# Nanobody substitutions against a CENP-V/GFA domain protein

The target is a CENP-V/GFA domain-containing protein from Fibularhizoctonia psychrophila.

Target sequence: MKYKPHDMKDYGGSYQYPDFPLDSGITPSDPSFVPYHGNCQCKAVTYTAYLPSLSETAVEQCNCSICTSNGYLRAYAQIPDVVFHSGEDSLATYTFNRHQRLHKFCQRCGSSILVDRTGAGMADLWMNVRMFKDVDLNGLRYKVFDGKNLL

Starting nanobody, numbered sequentially along the chain: QVQLVESGGGSVQAGGSLRLSCVASGDTSSINIMGWFRQAPGKEREGVAALIVSSGRTYYADSVKGRFTVSLDNAKNTVYLQMNSLKPEDTALYYCAAYVRRKDSDSPNPYGVYWGQGTQVTVSA

A model of the two together, with the target as the first chain:
């Protein structure tokens, strides 16, 4: 049996797009933080992340194998500044190597959502900026991170 | 620099309670979030609870909601974790964390974090 990747009825293309709340239900840790609303491709997972404006903060582009494979564009967020509106239970976790970074992705559509870095002794998350709504990816500043030589 | 010292860990039977304390010292004005993390043997460190200093808003891992309460005493620069209805799966080394924000950094990561040494919590069946 061959893989059949084009059954659009099974991949959430017909799902009603969820409304993001005008109020995310959290107070950000810094009042200058800007809300970024995100969802996975199938919209089963929806969330808001508060972080410094991406017009003023560079997005990190890592060249290591997992970031390259997933197309990750990394923005840093603190855990209490991220709230899920739906589908947190739909996240699956991938780990490898030392199992210190929890790569969270939508188990329905495979979209890469965030990396939880607490297993590596860090207290923040890498958010995948590709999932943010209303962000012009071509208009962002990028800083290259050479992760290929650290792994 | 921020220094954090945890205390209040110990052994307790399932269903019991413990209260952890974390005293912050040094440049505490830069702290924007105080958090509690835990690490069980053979497992990854995980977030337990957090408190935003400016608003007092709190957040909890699903596994501890309704059982654990984080609070802050600003006069003593001390964050607490009240742990009730303890279960054997709560057994772990518990760490206090203080998050600071660097407003003048050009780095993509504007955050820093300081960790305490940890305090052991053991819950017997």
């Amino acid at each position: 049996m061959k893989y059949k990747p084009h059954d659009m009825k099974d991949y959430g293309g017909s799902y009603q797009y969820p409304d993001f709340p005008l109020d995310s239900g959290i107070t950000p840790s810094d009042p200058s933080f800007v809300p970024y609303h995100g969802n996975c491709q199938c919209k089963a997972v929806t969330y808001t992340a508060y972080l410094p404006s991406l017009s003023e903060t560079a997005v990190e582009q890592c060249n290591c194998s997992i970031c390259t494979s997933n197309g990750y564009l990394r923005a840093y967020a603190q855990i209490p500044d991220v709230v899920f509106h739906s589908g947190e239970d739909s996240l699956a976790t991938y780990t490898f190597n030392r199992h210190q970074r929890l790569h969270k992705f939508c188990q329905r559509c495979g979209s890469s959502i965030l990396v939880d870095r607490t297993g590596a002794g860090m207290a923040d998350l890498w958010m995948n900026v590709r999932m943010f709504k209303d962000v012009d990816l071509n208009g962002l500043r990028y800083k290259v991170f050479d992760g290929k030589n650290l792994l | 620099q921020v220094q954090l010292v945890e205390s209040g860990g110990g052994s307790v039977q399932a269903g019991g309670s413990l209260r952890l304390s974390c005293v912050a010292s040094g440049d505490t004005s830069s702290i924007n979030i105080m958090g509690w993390f835990r690490q069980a043997p053979g497992k990854e460190r995980e977030g337990v609870a957090a408190l935003i200093v400016s608003s007092g808003r709190t957040y909890y891992a699903d596994s501890v909601k309704g059982r654990f309460t984080v609070s802050l005493d600003n006069a003593k620069n001390t964050v607490y974790l009240q742990m009730n209805s303890l279960k054997p799966e709560d057994t772990a080394l518990y760490y206090c964390a203080a998050y600071v924000r660097r407003k003048d950094s050009d780095s993509p990561n504007p955050y820093g974090v300081y960790w305490g040494q940890g305090t052991q919590v053991t819950v017997s069946a």

All structures and binding changes here come from a computer model's predictions, not from measurements.

## CDR2 and CDR3 near the target's Ser29 and Phe33

Problem: How is predicted binding affected by I52S/Y111H?

Solution: Negatively. In the starting design, our baseline, Ile52 of CDR2 rests against the target's Ser29, while Tyr111 of CDR3 lies against its Phe33, Tyr76, Ala77 and Gln78. The mutant cannot be placed reliably on the target. Both new side chains are smaller and more polar, so lost packing is plausible, but neither can be blamed alone.

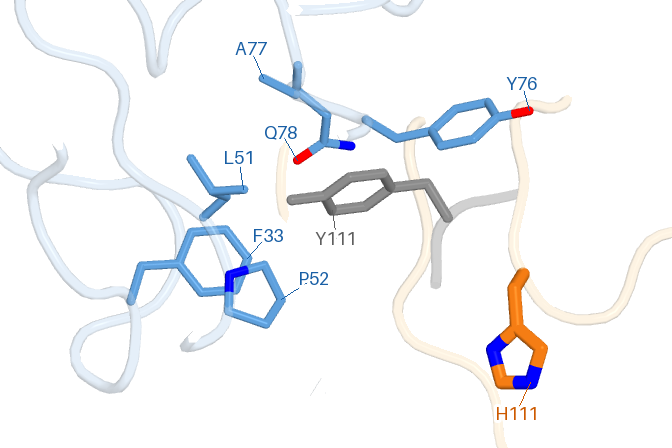
Y111H laid onto the baseline pose near the target's Phe33, Tyr76 and Gln78, with the old side chain gray, the new one orange and target residues blue. Each close-up shows one of several predicted models, with close polar atoms joined by dashes; the discussion ignores those that don't recur across predictions.

Problem: True or false: Y111T is predicted to cost the binder some of its binding.

Solution: True, binding is lost in the model, and the pose becomes uncertain. Threonine retains a hydroxyl but is short and branched. It probably cannot cover the target's Phe33 and Tyr76 as the tyrosine ring does.

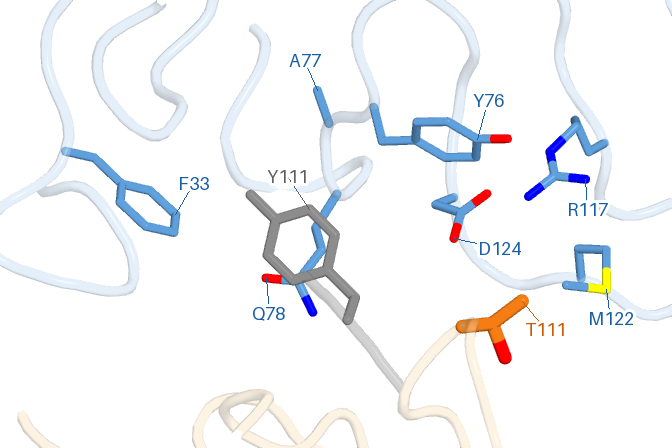
Y111T laid onto the baseline pose, with the target's Phe33, Tyr76, Ala77 and Gln78.

Problem: Summarise the predicted binding consequence of Y111N.

Solution: Reduced binding, again without a dependable pose. Asparagine can form hydrogen bonds but offers little nonpolar surface, which suggests that polarity cannot replace a broad ring in this partly aromatic patch of the target.

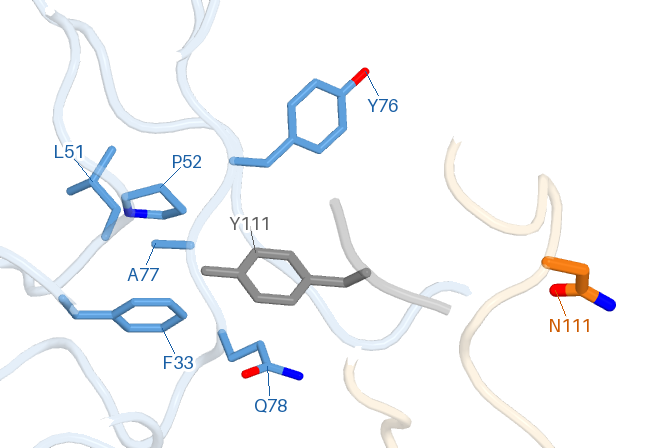
Y111N laid onto the baseline pose, with the target's Phe33, Pro52, Tyr76 and Gln78.

## CDR2 along the target's surface

Problem: Does R57K show enhanced predicted affinity over the baseline?

Solution: No, it is comparable. Arg57 in CDR2 hydrogen-bonds to the backbone of the target's Gly25 and leans on Ile26 and Thr27. Lysine keeps the positive charge but only grazes Thr27, so the arginine's particular contacts seem to matter little in this design. The baseline stays.

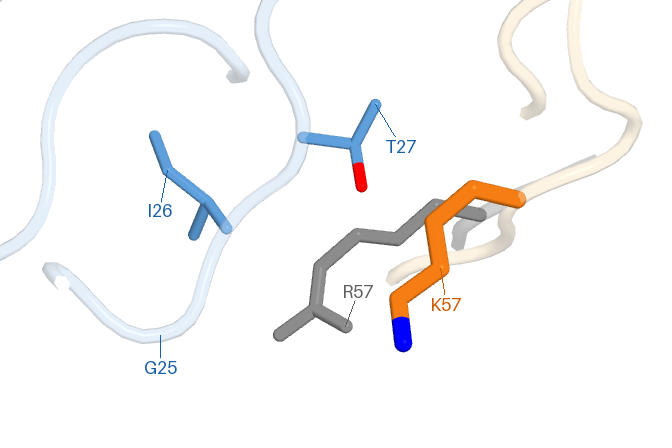
R57K beside the target's Gly25, Ile26 and Thr27.

Problem: Suppose A50W is introduced into the binder. What happens to its binding?

Solution: It is predicted to improve. Ala50 in CDR2 hardly reaches the target's Pro80, whereas tryptophan settles against both Ile79 and Pro80, nonpolar helix residues that suit a large ring. The binder's Pro110 also gains contact with the target's Pro52. The added packing apparently outweighs the loss of hydrogen bonds from the binder's Asn32 to the target's Gln78 and from Tyr59 to the Thr27 backbone. This mutant becomes the baseline.

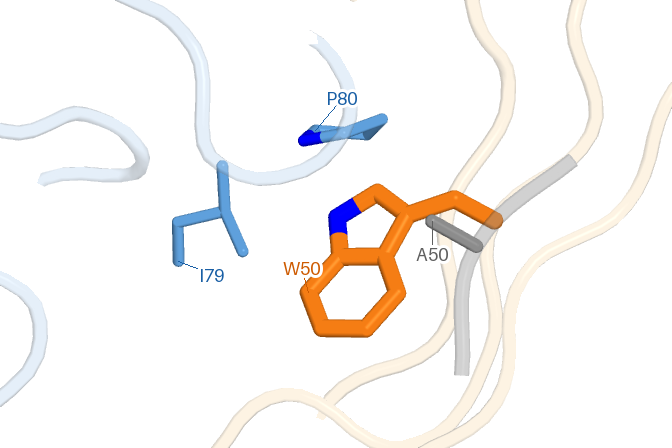
A50W beside the target's Ile79 and Pro80.

## CDR3 near the target's Tyr76 and Asp30

Problem: How is predicted binding affected by N109Y?

Solution: Very negatively. Asn109 in CDR3 sits against the target's Tyr76, and with tyrosine in its place the model finds no convincing arrangement for the complex. Pairing aromatic rings can be favorable, but here the larger side chain may crowd the site or disturb the loop.

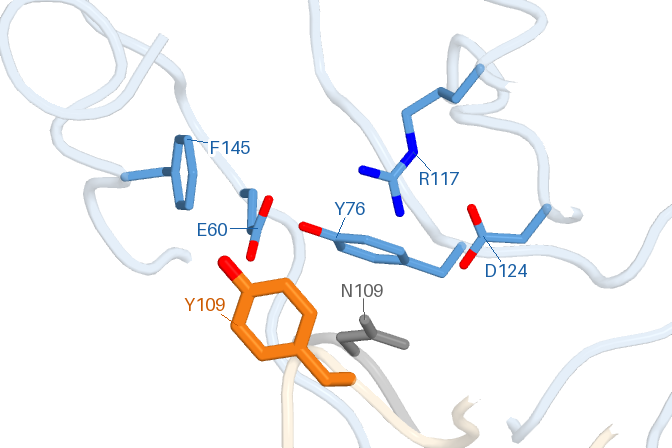
N109Y with the target's Glu60, Tyr76, Arg117 and Asp124.

Problem: True or false: P110V/Y111V is expected to cost the binder some of its binding.

Solution: True, and the predicted loss is large. Pro110 normally meets the target's Pro52, and Tyr111 covers the patch around its Phe33. The valines remove both a backbone constraint and an aromatic ring, leaving the pose unresolved. The result fits the earlier losses at position 111, though it cannot separate the two substitutions.

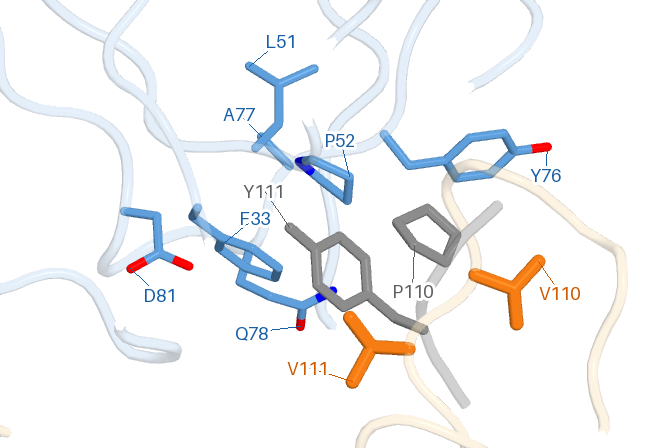
P110V/Y111V with the target's Phe33, Pro52, Tyr76 and Gln78.

Problem: Summarise the predicted binding consequence of R101D.

Solution: Greatly reduced binding. Arg101 in CDR3 forms a salt bridge with the target's Asp30, hydrogen-bonds to Ser32 and lies along Phe33 and Pro52. The mutant has no trustworthy pose. Aspartate gives up the arginine's reach and positive charge, and may also repel Asp30.

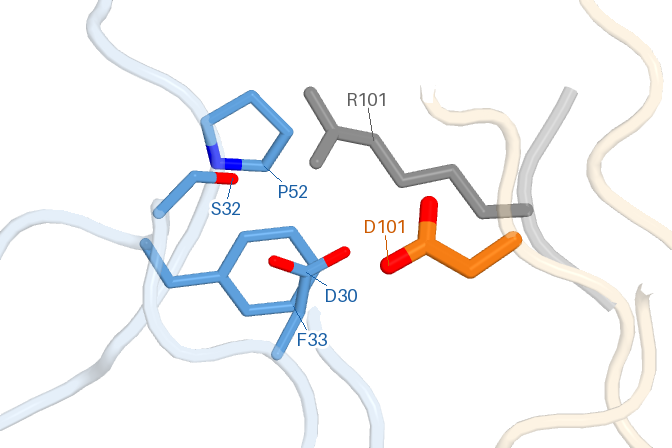
R101D laid onto the baseline pose, with the target's Asp30, Ser32, Phe33 and Pro52.

Problem: Does R101G show enhanced predicted affinity over the baseline?

Solution: No, it is sharply diminished, and the pose is again doubtful. Glycine brings no negative charge, so repulsion is not needed to explain a loss here. Both substitutions remove the arginine's salt bridge and packing, which is the likelier common cause.

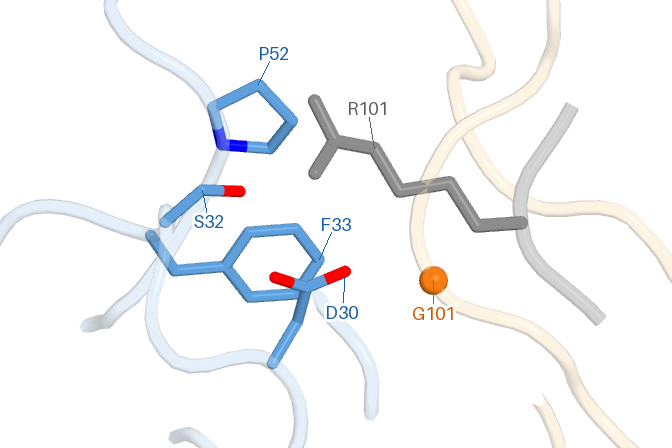
R101G with the target's Asp30, Ser32, Phe33 and Pro52.

## Position 50 and the CDR3 stretch from 110 to 112

Problem: Suppose W50A/G112K is introduced. What happens to binding?

Solution: It is predicted to improve greatly. Returning to Ala50 gives up the target's Ile79 and leaves only a faint touch on Pro80, and neither glycine nor lysine at CDR3 position 112 contacts the target consistently. Elsewhere, the binder's Asn32 gains hydrogen bonds to the target's Asp30 and Ser29 backbone, and Tyr59 reaches Ile79. The binder loses its Asp106 salt bridge to Arg141, along with the contacts of Pro108 with Lys143 and Tyr111 with Tyr76.

This mutant differs from the starting design only by G112K, so its advantage over that design belongs to the lysine. Direct contacts do not explain it, but replacing a flexible glycine may reshape or steady CDR3. The mutant becomes the baseline.

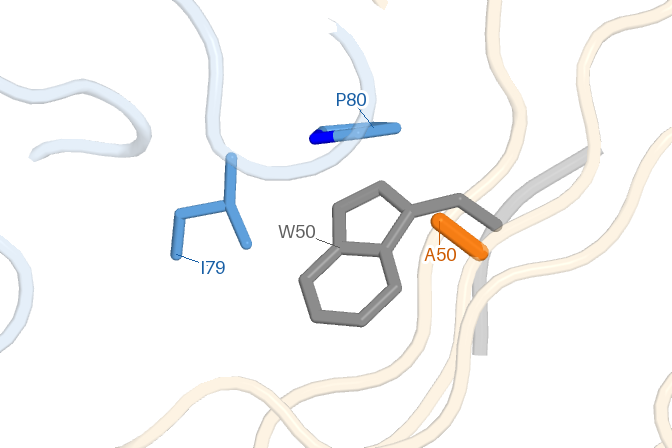
W50A beside the target's Ile79 and Pro80.

Problem: How is predicted binding affected by P110G?

Solution: Very negatively. In this baseline, Pro110 nestles against the target's Phe33 and Pro52. With glycine, the model cannot settle on a binding arrangement. The proline probably supplies both nonpolar contact and a restrained backbone that positions the neighboring Tyr111.

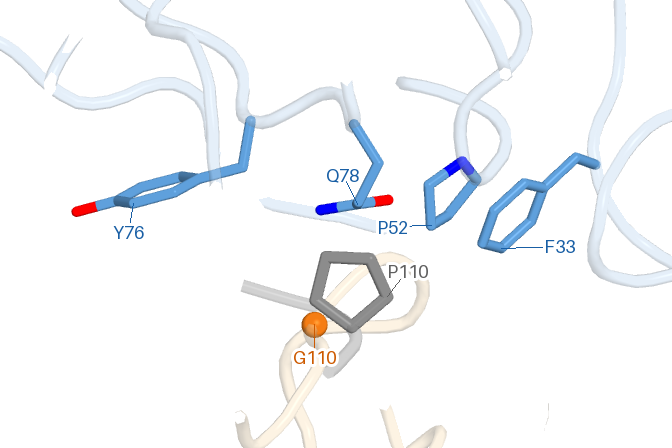
P110G laid onto the baseline pose, with the target's Phe33, Pro52, Tyr76 and Gln78.

Problem: True or false: Y111L is predicted to cost the binder some of its binding.

Solution: True, much of the predicted binding is lost, along with any clear pose. Tyr111 now hydrogen-bonds to the target's Ser29 while resting on Phe33 and Gln78. Leucine is hydrophobic but has neither ring nor hydroxyl. Taken with the polar replacements, this suggests that the site needs tyrosine's combination of size, flatness and hydrogen bonding.

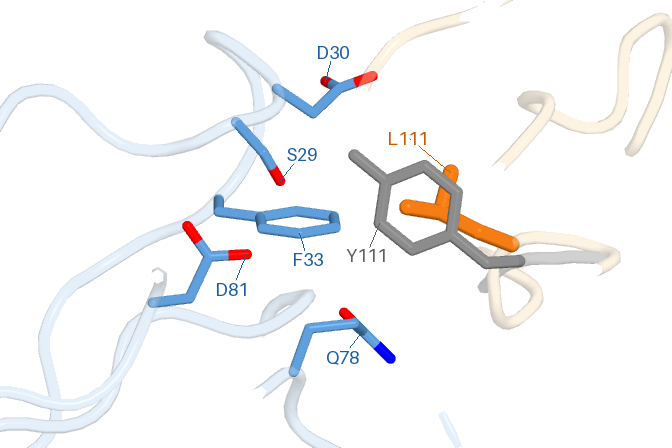
Y111L laid onto the baseline pose, with the target's Ser29, Asp30, Phe33 and Gln78.

## Around the target's Gln78, Ile79 and Pro80

Problem: Summarise the predicted binding consequence of A50M/Y99P.

Solution: Reduced binding. Met50 reaches the target's Ile79 and Pro80, as tryptophan did. In CDR3, however, Tyr99 touches the target's Gln78 and Ala123 and hydrogen-bonds to the Ala123 backbone, whereas proline keeps only Gln78. The binder's Asn32 also loses its hydrogen bond to the target's Asp30, though Arg57 gains contact with Pro80. Proline, which lacks a hydrogen-bond donor and constrains the backbone, is the likelier cause, but neither substitution is tested alone.

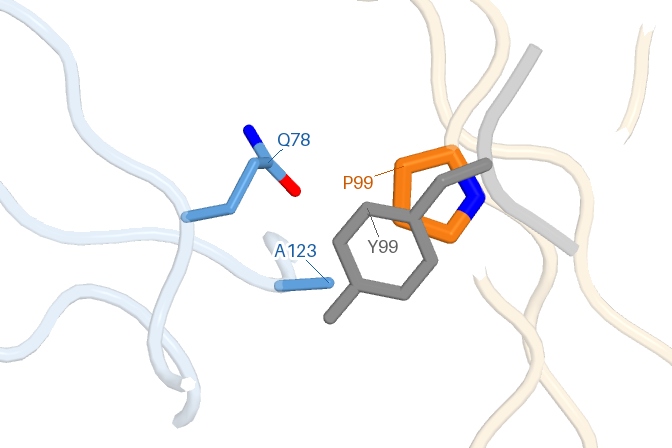
Y99P beside the target's Gln78 and Ala123.

Problem: With Lys112 in place, does A50W show enhanced predicted affinity over the baseline?

Solution: Yes, it is enhanced. Tryptophan again covers the target's Ile79 and Pro80, where alanine makes little contact. The binder's Ile52 also reaches Pro80, framework Arg45 trades its backbone hydrogen bond to the target's Thr118 for one to Gly119, and Trp115 loses touch with Met122. A gain in both backgrounds supports the value of filling this nonpolar site. The mutant becomes the baseline.

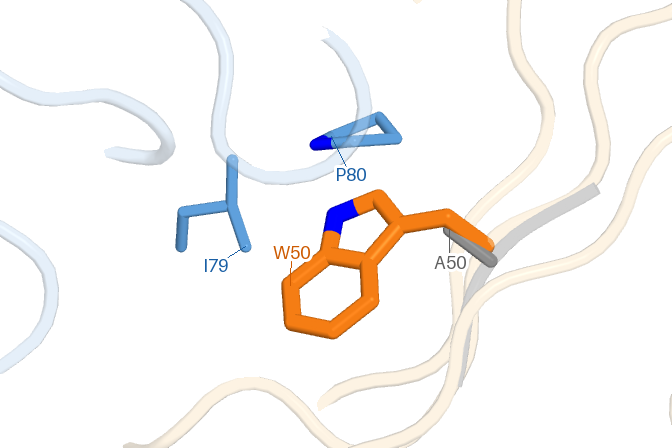
A50W with the target's Ile79 and Pro80.

## The CDR2 and CDR3 flanks

Problem: Suppose S55N is introduced. What happens to binding?

Solution: The model predicts little change. Ser55 in CDR2 rests on the target's Thr27, which asparagine only brushes. This light contact appears to tolerate either small polar residue, and the baseline keeps serine.

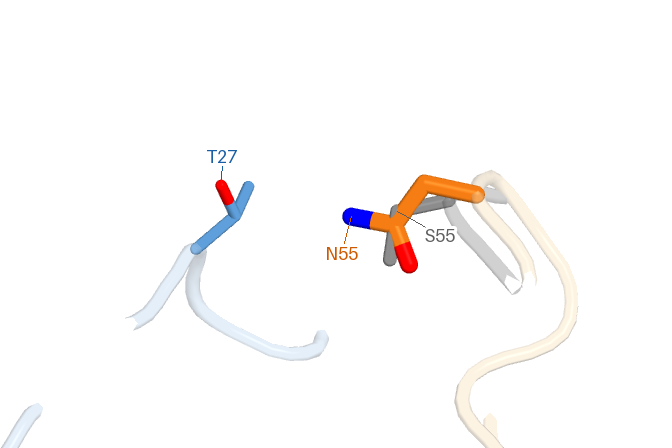
S55N beside the target's Thr27.

Problem: How is predicted binding affected by W50L/P108L?

Solution: Negatively. Leu50 retains the target's Pro80 but loses Ile79. In CDR3, Leu108 keeps proline's contacts with the target's Glu60 and Tyr76 and adds Ala58 and Lys143. Elsewhere, the binder loses the contacts of Phe37 with Thr118 and Tyr59 with Pro80, plus the backbone bond from Arg45 to Gly119. Poorer filling at position 50, a looser CDR3 or both could be responsible.

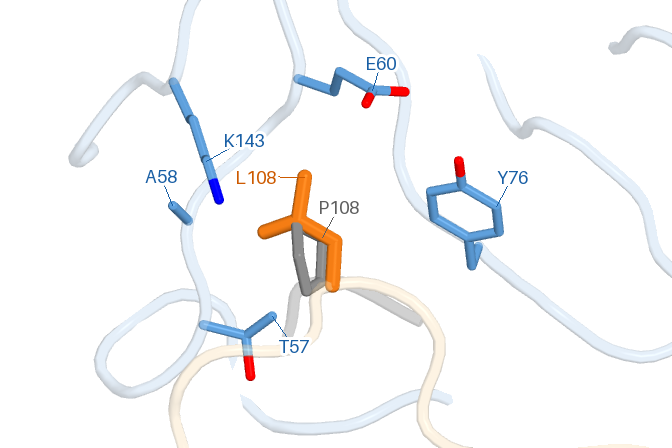
P108L with the target's Ala58, Glu60, Tyr76 and Lys143.

## What the target wants

The best design carries A50W/G112K. It has a confidently modelled interface and is predicted to bind far better than the starting nanobody.

Final sequence: QVQLVESGGGSVQAGGSLRLSCVASGDTSSINIMGWFRQAPGKEREGVAWLIVSSGRTYYADSVKGRFTVSLDNAKNTVYLQMNSLKPEDTALYYCAAYVRRKDSDSPNPYKVYWGQGTQVTVSA

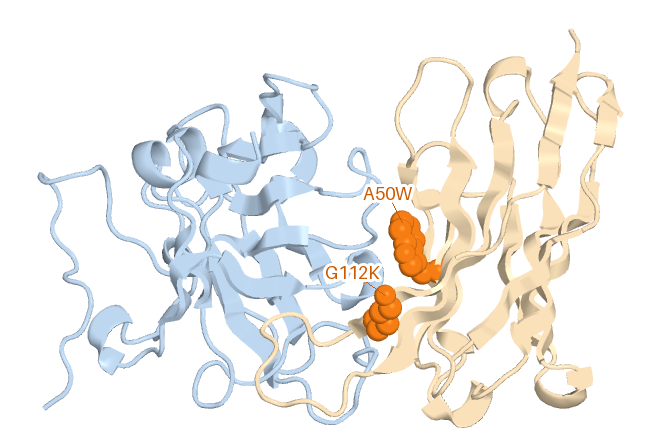
The whole final complex, with the target pale blue, the binder pale orange and the side chains that differ from the start as orange spheres.

The predictions favor an interface built on CDR3. Arg101 supplies a long, positive side chain for the target's Asp30, Pro110 a rigid nonpolar ring for Phe33 and Pro52, and Tyr111 an aromatic, hydrogen-bonding side chain for Phe33, Gln78 and Ser29. Compact Asn109 fits beside the target's Tyr76 and hydrogen-bonds to Asp124. Lysine is favored over glycine at 112, apparently through an indirect effect.

In CDR2, the predictions favor a large aromatic residue at 50 to cover the target's Ile79 and Pro80. Positions 55 and 57 tolerate the conservative substitutions tried. Ile52, Tyr99 and Pro108 are reasonable to keep, although each is changed only alongside another residue.

The model argues against smaller or nonaromatic side chains at 111, glycine at 110, an aromatic bulge at 109 and loss of the long, positive side chain at 101.